# Tuning a nanobody against a helix-turn-helix protein

The target is a helix-turn-helix protein from Bacillota, possibly a single domain of a longer chain.

Target sequence: MYTKRELTPFGVAVKKALIDRRMTQQELARRIGTSRQYLDLILFGQRAGTQYVTRIIKALDLRIEDNEKTA

Starting nanobody: QVQLVESGGGLVQAGGSLRLSCAASGSISKYILVGWYRQAPGKQRELVAAILFYVQIIYADSVKGRFTLSRDNAKNTVYLQMNSLKPEDTAVYYCNVASRDDYWGQGTQVTVSS

Predicted starting complex, target first:
Amino acid sequence: MYTKRELTPFGVAVKKALIDRRMTQQELARRIGTSRQYLDLILFGQRAGTQYVTRIIKALDLRIEDNEKTA
Amino acid sequence: QVQLVESGGGLVQAGGSLRLSCAASGSISKYILVGWYRQAPGKQRELVAAILFYVQIIYADSVKGRFTLSRDNAKNTVYLQMNSLKPEDTAVYYCNVASRDDYWGQGTQVTVSS
């Protein structure tokens, strides 16, 4: 038996940023002060993670692509 | 840099409703997080509700089903509709937008009496 789940839009952005920076999810969890397992729950939308969301954004320097024409 | 101004706070009886507004001096659509935090006396500031990456809305468990976050991009304004208010919702509510840098409003007091 397996459990099927999908990344949230935030989770996708985080996974992409980890790849771009060659950083593991474990290292990100350490930087923001949580476990890899709890971070995983946040990225898959199983926990809101309201305490950590801003820390994640800053740690990865997440940005919205600037596309003024599609506003 | 953006300036944020909150309004709509006040005193309300338990069970009542308030609608908070946050007017921004510029576009808020470029921020990864747009939303509301609150801080009660003696407690740490906590995220109450936020829009992440344009479409994903998250709520603290304590407010789910009672609070609704929305925005009006044409007016660069974010709203927090607070229904079924409880005394434990008493706090200063802050508007926040965040990316690499973040910006905060001055806060608006919400007090819920029993």
């Amino acid at each position: 038996m397996y459990t099927k789940r999908e990344l949230t839009p935030f989770g996708v952005a985080v996974k992409k940023a980890l790849i771009d920076r060659r950083m593991t999810q474990q290292e990100l969890a350490r930087r923001i002060g949580t476990s890899r397992q709890y971070l995983d729950l946040i990225l898959f939308g199983q926990r809101a993670g309201t305490q950590y969301v801003t820390r994640i954004i800053k740690a990865l320097d997440l940005r919205i692509e600037d596309n003024e024409k599609t506003a | 840099q953006v300036q944020l101004v909150e309004s709509g706070g006040g005193l309300v009886q338990a069970g009542g409703s308030l609608r908070l507004s946050c007017a921004a001096s510029g576009s808020i659509s470029k921020y990864i997080l747009v939303g509301w935090y609150r801080q009660a006396p003696g407690k740490q500031r906590e995220l109450v509700a936020a829009i992440l990456f344009y479409v994903q809305i998250i709520y603290a468990d304590s407010v789910k089903g009672r609070f609704t976050l929305s925005r009006d991009n044409a007016k660069n304004t974010v709203y927090l509709q607070m229904n079924s208010l409880k005394p434990e919702d008493t706090a200063v509510y802050y508007c926040n937008v965040a990316s690499r840098d973040d910006y905060w409003g001055q806060g608006t007091q919400v007090t819920v009496s029993s």

The target site takes in Pro9, Phe10, Ala13, Val53, Thr54, Ile57 and Lys58 on helices, and Thr8, Ala48, Thr50 and Asp61 to Ile64 in loops. Numbering is sequential along each chain and follows no antibody scheme.

All structures and outcomes here are computed, and none has been checked by experiment. Each round makes substitutions in the template, meaning the best nanobody so far, and is compared with it. The first template is the starting design, which the model cannot place on the target with confidence.

## Across the three binding loops

Round 1. What does p.Leu52Gly do in CDR2?

Prediction: Binding is reduced, and the template stays. Glycine removes a hydrophobic side chain and loosens the backbone, but neither version has a reliable pose, so no particular contact can be blamed.

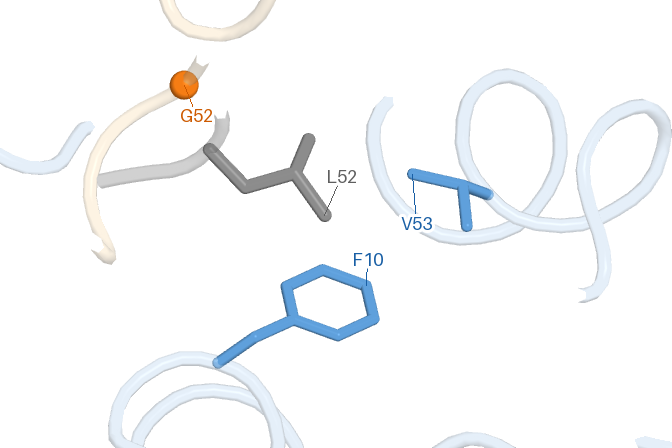
Binder substitution p.Leu52Gly is shown with target Phe10 and Val53, with the old side chain gray, the new one orange and target residues blue in these close-ups. The close-ups each come from a single predicted structure, whose polar contacts are dashed; the text goes by what most predictions agree on, which may be fewer bonds.

Round 2. How does p.Leu33Ile/p.Arg100Lys, in CDR1 and CDR3, compare?

Prediction: The pair reduces binding and is dropped. Both substitutions are conservative, one moving a side-chain branch and the other keeping a positive charge. The placement remains uncertain, leaving the result unexplained.

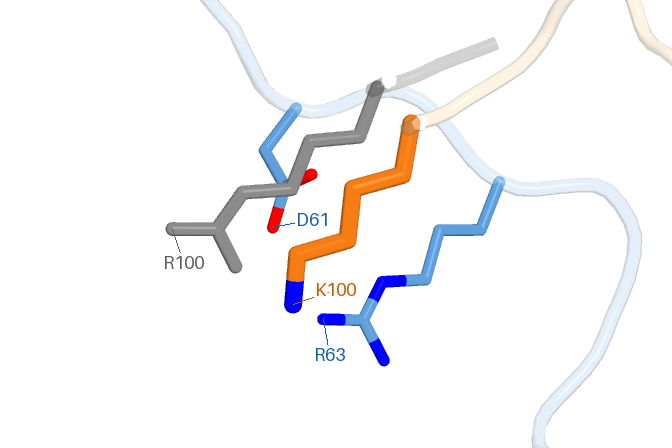
Binder substitution p.Arg100Lys is shown with target Asp61 and Arg63.

Round 3. What follows from p.Gln56Val/p.Arg100Ser, in CDR2 and CDR3?

Prediction: Reduced binding follows, so neither is kept. Valine replaces a hydrogen-bonding amide, and serine removes a long, charged side chain. There is still no dependable pose, and the two effects cannot be separated.

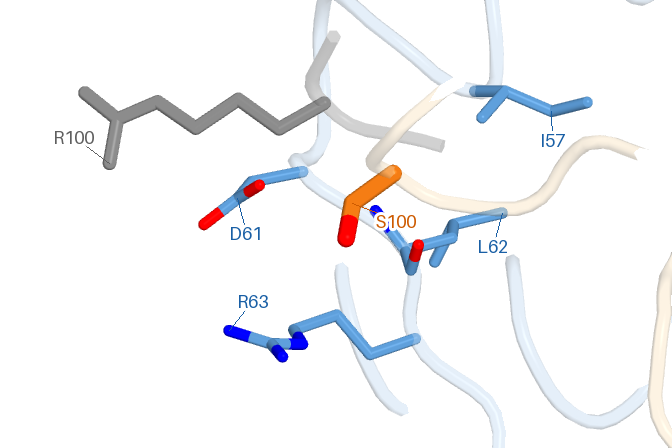
Binder substitution p.Arg100Ser is shown with target Ile57, Asp61, Leu62 and Arg63.

Round 4. What happens with p.Gln56Ile alone?

Prediction: Binding is reduced, and the template is retained. As in round 3, a branched hydrocarbon replaces glutamine. This hints that the amide is useful, although the unsettled poses cannot show how.

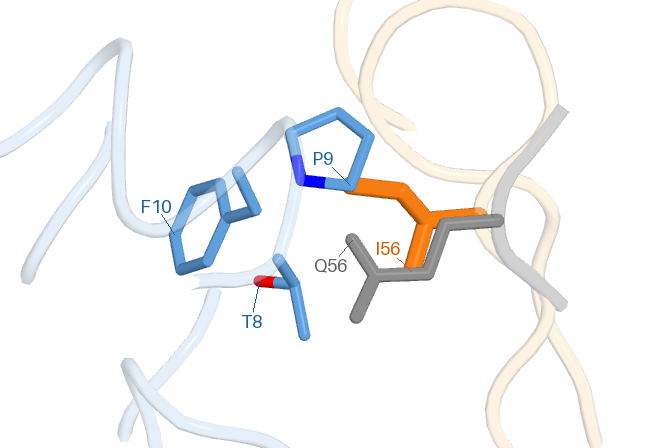
Binder substitution p.Gln56Ile is shown with target Thr8, Pro9 and Phe10.

Round 5. What is the effect of p.Phe53Leu/p.Arg100Tyr, in CDR2 and CDR3?

Prediction: Binding is greatly improved, and this variant becomes the template. The nanobody now has a defined position. Its Leu53 rests against target Pro9 and Phe10, while its Tyr100 lies against target Arg63 and uses its backbone to hydrogen-bond with target Lys58.

Leucine may fit that hydrophobic patch better than a rigid ring does. Losing arginine might also ease repulsion from the target's basic residues, though serine did not rescue round 3. Neither substitution is tested alone, so the credit belongs to the pair.

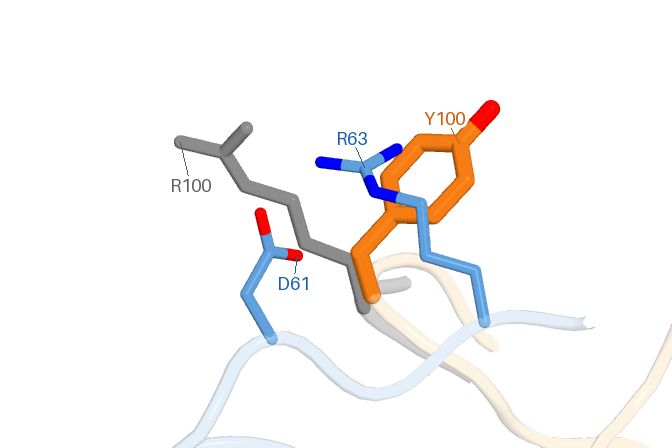
Binder substitution p.Arg100Tyr is shown with target Asp61 and Arg63.

## Along CDR2 and its neighbours

Round 6. How does the template respond to p.Tyr54Arg in CDR2?

Prediction: It shows much improved binding, and Arg54 is carried forward. Tyrosine had no consistent contact with the target, whereas arginine lies against target Ile64. Arginine's long, flexible stem can cover a hydrophobic group while leaving its charge in water, which may explain the gain.

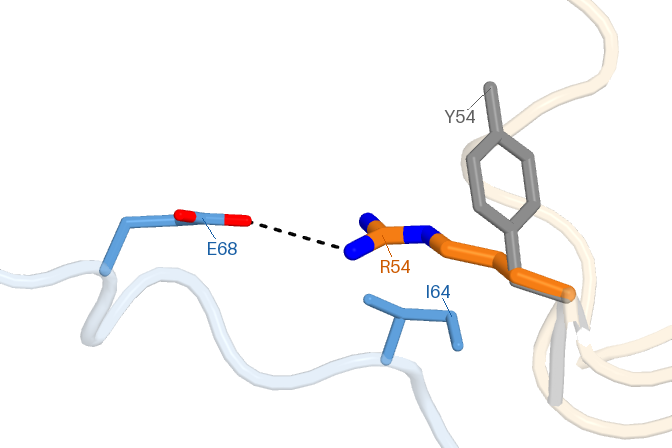
Binder substitution p.Tyr54Arg is shown with target Ile64 and Glu68.

Round 7. What does p.Arg54Lys/p.Gln56Gly do within CDR2?

Prediction: Binding is sharply reduced, and both are discarded. The model can no longer place the nanobody reliably. In the template, Arg54 touches target Ile64, while Gln56 fits against target Thr8 and Pro9 and hydrogen-bonds to Thr8 and the backbone of Phe10.

Glycine has no side chain to make those bonds, which is a plausible cause. Lysine may also be a poor stand-in for arginine, and this round cannot divide the blame.

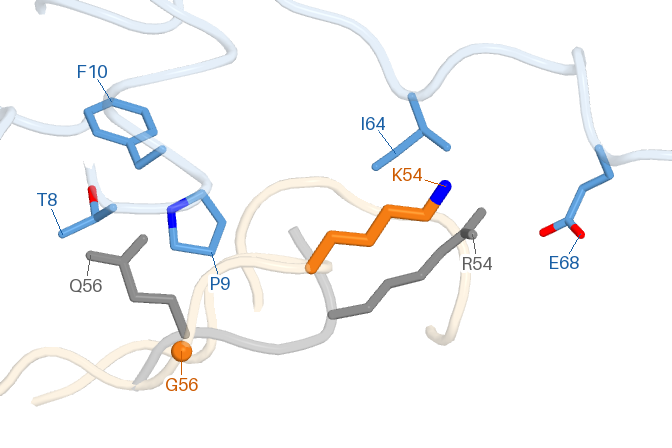
Binder substitutions p.Arg54Lys/p.Gln56Gly are laid onto the earlier design's pose, with target Thr8, Pro9, Phe10, Ile64 and Glu68.

Round 8. How does p.Leu33Ile/p.Leu53Thr, in CDR1 and CDR2, fare?

Prediction: Greatly reduced binding leaves the template in place. Binder residue 33 extends its contacts from target Ile57 to include Val53 and Thr54. Binder residue 53 keeps target Phe10 but loses Pro9.

Threonine is shorter and more polar than leucine, so it may cover this patch poorly. Yet Ile33 also appeared in the losing pair of round 2, and either could be responsible. Touching more residues does not guarantee a better fit.

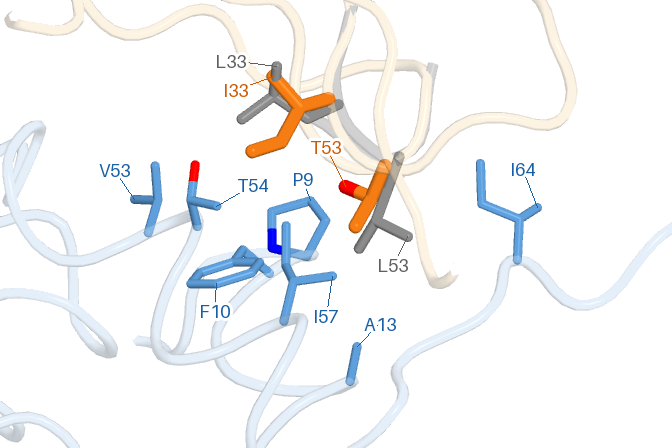
Binder substitutions p.Leu33Ile/p.Leu53Thr are shown with target Pro9, Phe10, Ala13, Val53, Thr54, Ile57 and Ile64.

Round 9. What comes of p.Ile58Ala in CDR2?

Prediction: This substitution strongly reduces binding and is not kept. Binder Ile58 sits against target Thr50, and with alanine the whole pose becomes uncertain. Isoleucine's hydrophobic bulk probably supports this side of the interface in a way that a methyl group cannot.

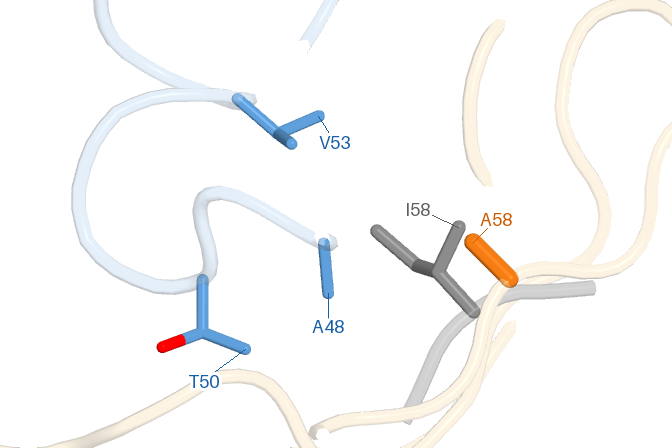
Binder substitution p.Ile58Ala is shown with target Ala48, Thr50 and Val53.

Round 10. What about p.Gln56Trp/p.Tyr100Glu, in CDR2 and CDR3?

Prediction: Binding is heavily reduced, so the template stands. No reliable pose remains to replace the one in which binder Gln56 bonds to target Thr8 and Phe10 and binder Tyr100 touches Arg63.

Tryptophan is bulky and cannot reproduce an amide's pairing of donor and acceptor. Glutamate's share is unknown, but every variant lacking Gln56 has done worse, which casts suspicion on that position.

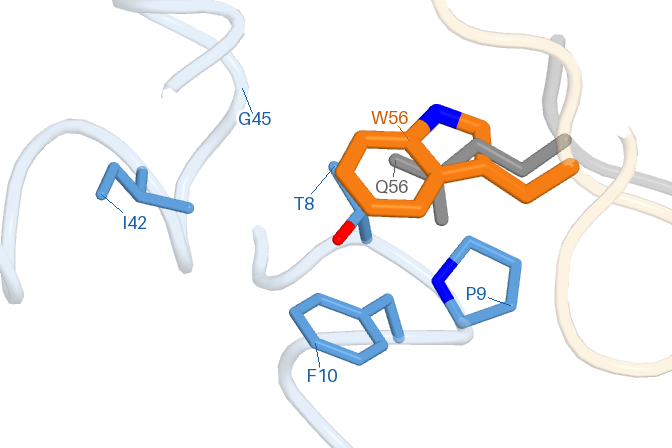
Binder substitution p.Gln56Trp is shown with target Thr8, Pro9, Phe10, Ile42 and Gly45.

## Around the target's Ala48 to Ile64 stretch

Round 11. What does p.Lys30Ser do in CDR1?

Prediction: Binding is essentially unchanged, and the template keeps Lys30. Both lysine and serine only graze target Ile64. The position seems to lie at the rim, where neither length nor charge matters much.

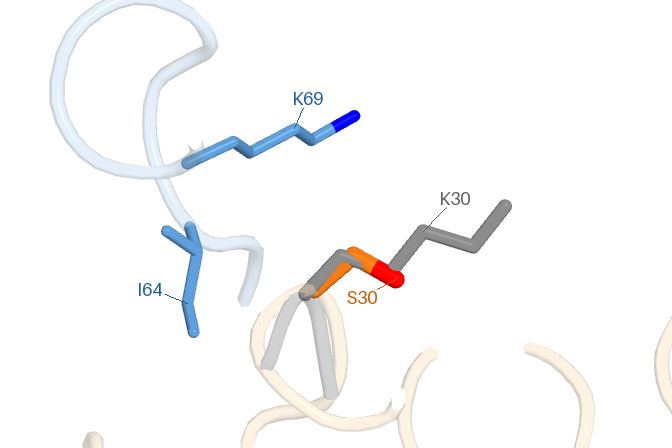
Binder substitution p.Lys30Ser is shown with target Ile64 and Lys69.

Round 12. How does p.Ile32Leu in CDR1 compare?

Prediction: Binding is reduced by a wide margin, and leucine is rejected. Binder Ile32 meets target Ile57, Leu62, Arg63 and Ile64, and leucine keeps all but Ile64. The two side chains have the same volume, so shape is the likely issue. Leucine branches farther from the backbone and may sit awkwardly here.

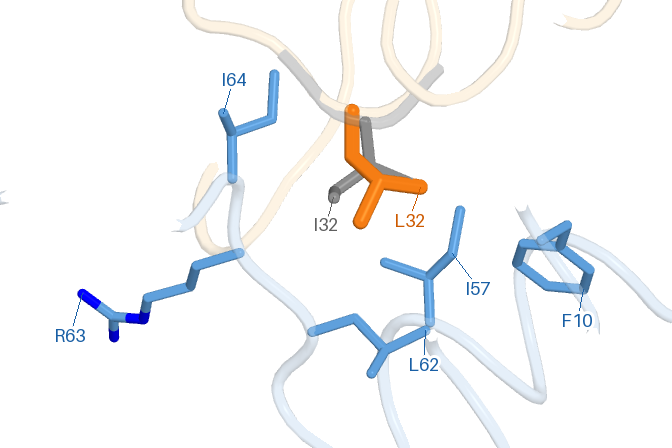
Binder substitution p.Ile32Leu is shown with target Phe10, Ile57, Leu62, Arg63 and Ile64.

Round 13. What results from p.Ile58Thr in CDR2?

Prediction: The result is much reduced binding, so Ile58 stays. Threonine gives up the contact with target Thr50 and only brushes Ala48. It branches as isoleucine does but is smaller and polar. Together with round 9, this suggests that the position needs a sizeable hydrophobic group.

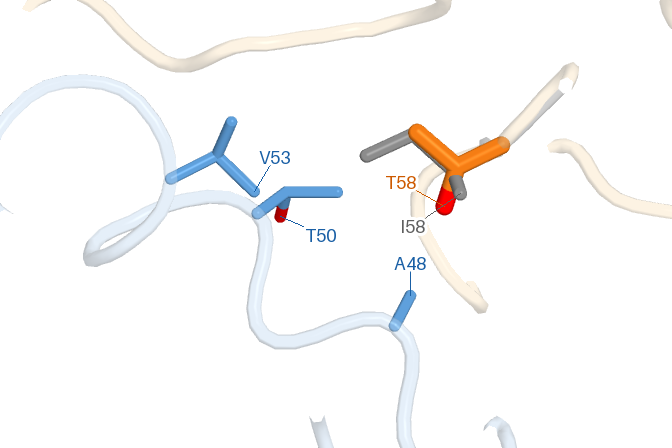
Binder substitution p.Ile58Thr is shown with target Ala48, Thr50 and Val53.

Round 14. What is the effect of p.Tyr100Asp in CDR3?

Prediction: Binding is about unchanged, and Tyr100 remains. Where tyrosine leans on target Arg63, aspartate forms a salt bridge with it, and its backbone hydrogen-bonds to target Lys58. However, it also comes close to the like charge of target Asp61, so attraction and repulsion may cancel. Tolerance of an acid here also points toward tryptophan as the problem in round 10, without proving it.

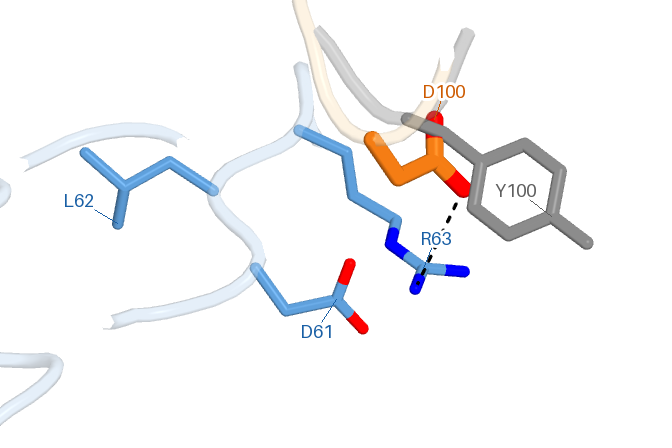
Binder substitution p.Tyr100Asp is shown with target Asp61, Leu62 and Arg63.

Round 15. How does p.Asp102Glu in CDR3 perform?

Prediction: It leaves binding practically unchanged and is not adopted. Both acids form a salt bridge with target Lys58, and the longer glutamate also rests against that residue. The shared charge appears to matter more than the extra reach.

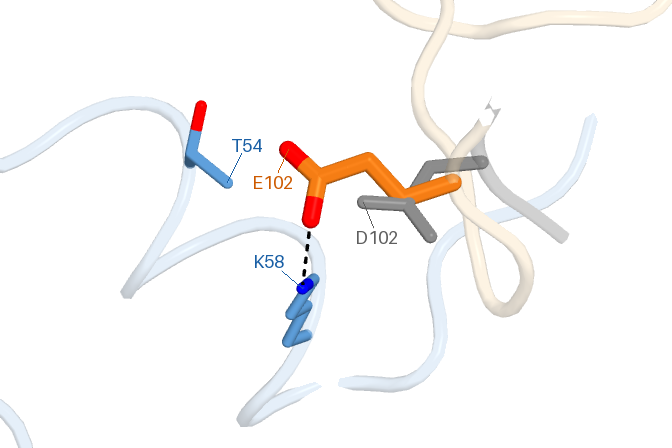
Binder substitution p.Asp102Glu is shown with target Thr54 and Lys58.

Round 16. What happens with p.Ile32Ala in CDR1?

Prediction: Binding is improved, and the variant becomes the template. Alanine keeps the contact with target Ile57 but gives up Leu62, Arg63 and Ile64. Elsewhere, binder Ile58 gains target Ala48, while binder Leu53 loses Pro9.

These distant changes suggest that a smaller residue lets the nanobody settle differently. Since alanine also lacks the Ile64 contact, leucine's loss in round 12 more likely reflects ill-placed bulk than that missing contact.

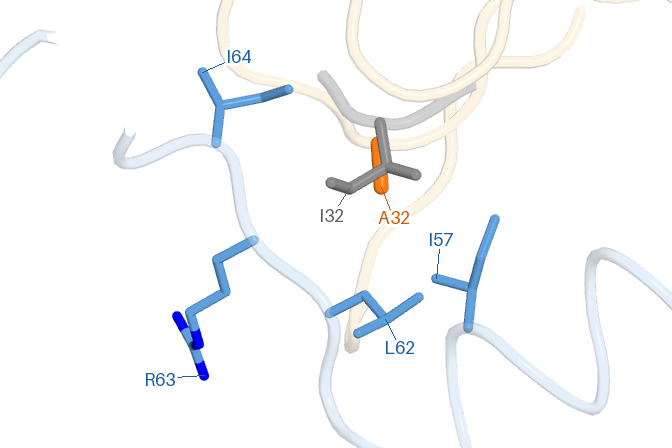
Binder substitution p.Ile32Ala is shown with target Ile57, Leu62, Arg63 and Ile64.

## The interface as a whole

The best design carries p.Ile32Ala/p.Phe53Leu/p.Tyr54Arg/p.Arg100Tyr. Its predicted binding is greatly improved over the start, and its interface is modelled with confidence.

Final nanobody: QVQLVESGGGLVQAGGSLRLSCAASGSISKYALVGWYRQAPGKQRELVAAILLRVQIIYADSVKGRFTLSRDNAKNTVYLQMNSLKPEDTAVYYCNVASYDDYWGQGTQVTVSS

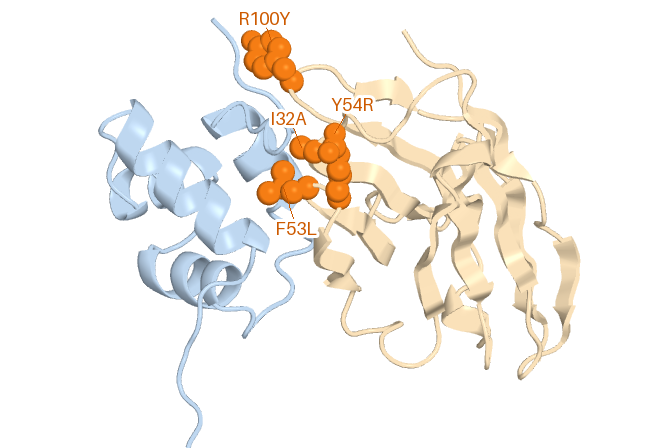
The whole final complex is shown with the target pale blue, the binder pale orange and side chains that differ from the start as orange spheres.

The predictions favor a mostly hydrophobic CDR2 face. Binder Leu52 covers target Phe10 and Val53, Leu53 covers Phe10 and Ile64, and Val55 meets Pro9. Arginine is preferred to tyrosine at binder position 54, beside target Ile64, and a full-sized isoleucine is preferred at 58, beside target Ala48 and Val53. In CDR1, small Ala32 and Leu33 share target Ile57.

The favored polar anchors are binder Gln56, bonding to target Thr8 and the Phe10 backbone, and an acid at binder position 102, pairing with target Lys58. The nanobody's framework adds a hydrogen bond from Tyr37 to target Thr54 and a contact from Leu47 to target Thr50, though neither position is varied. Binder position 30 accepts lysine or serine, and position 100 accepts tyrosine or aspartate.

On the binder, the predictions argue against replacing Gln56, shrinking Leu52 or Ile58, and putting leucine at 32. Ile33 and Thr53 are also suspect, though they are only tested in pairs. Overall, the predictions favor well-fitted side chains over additional contacts.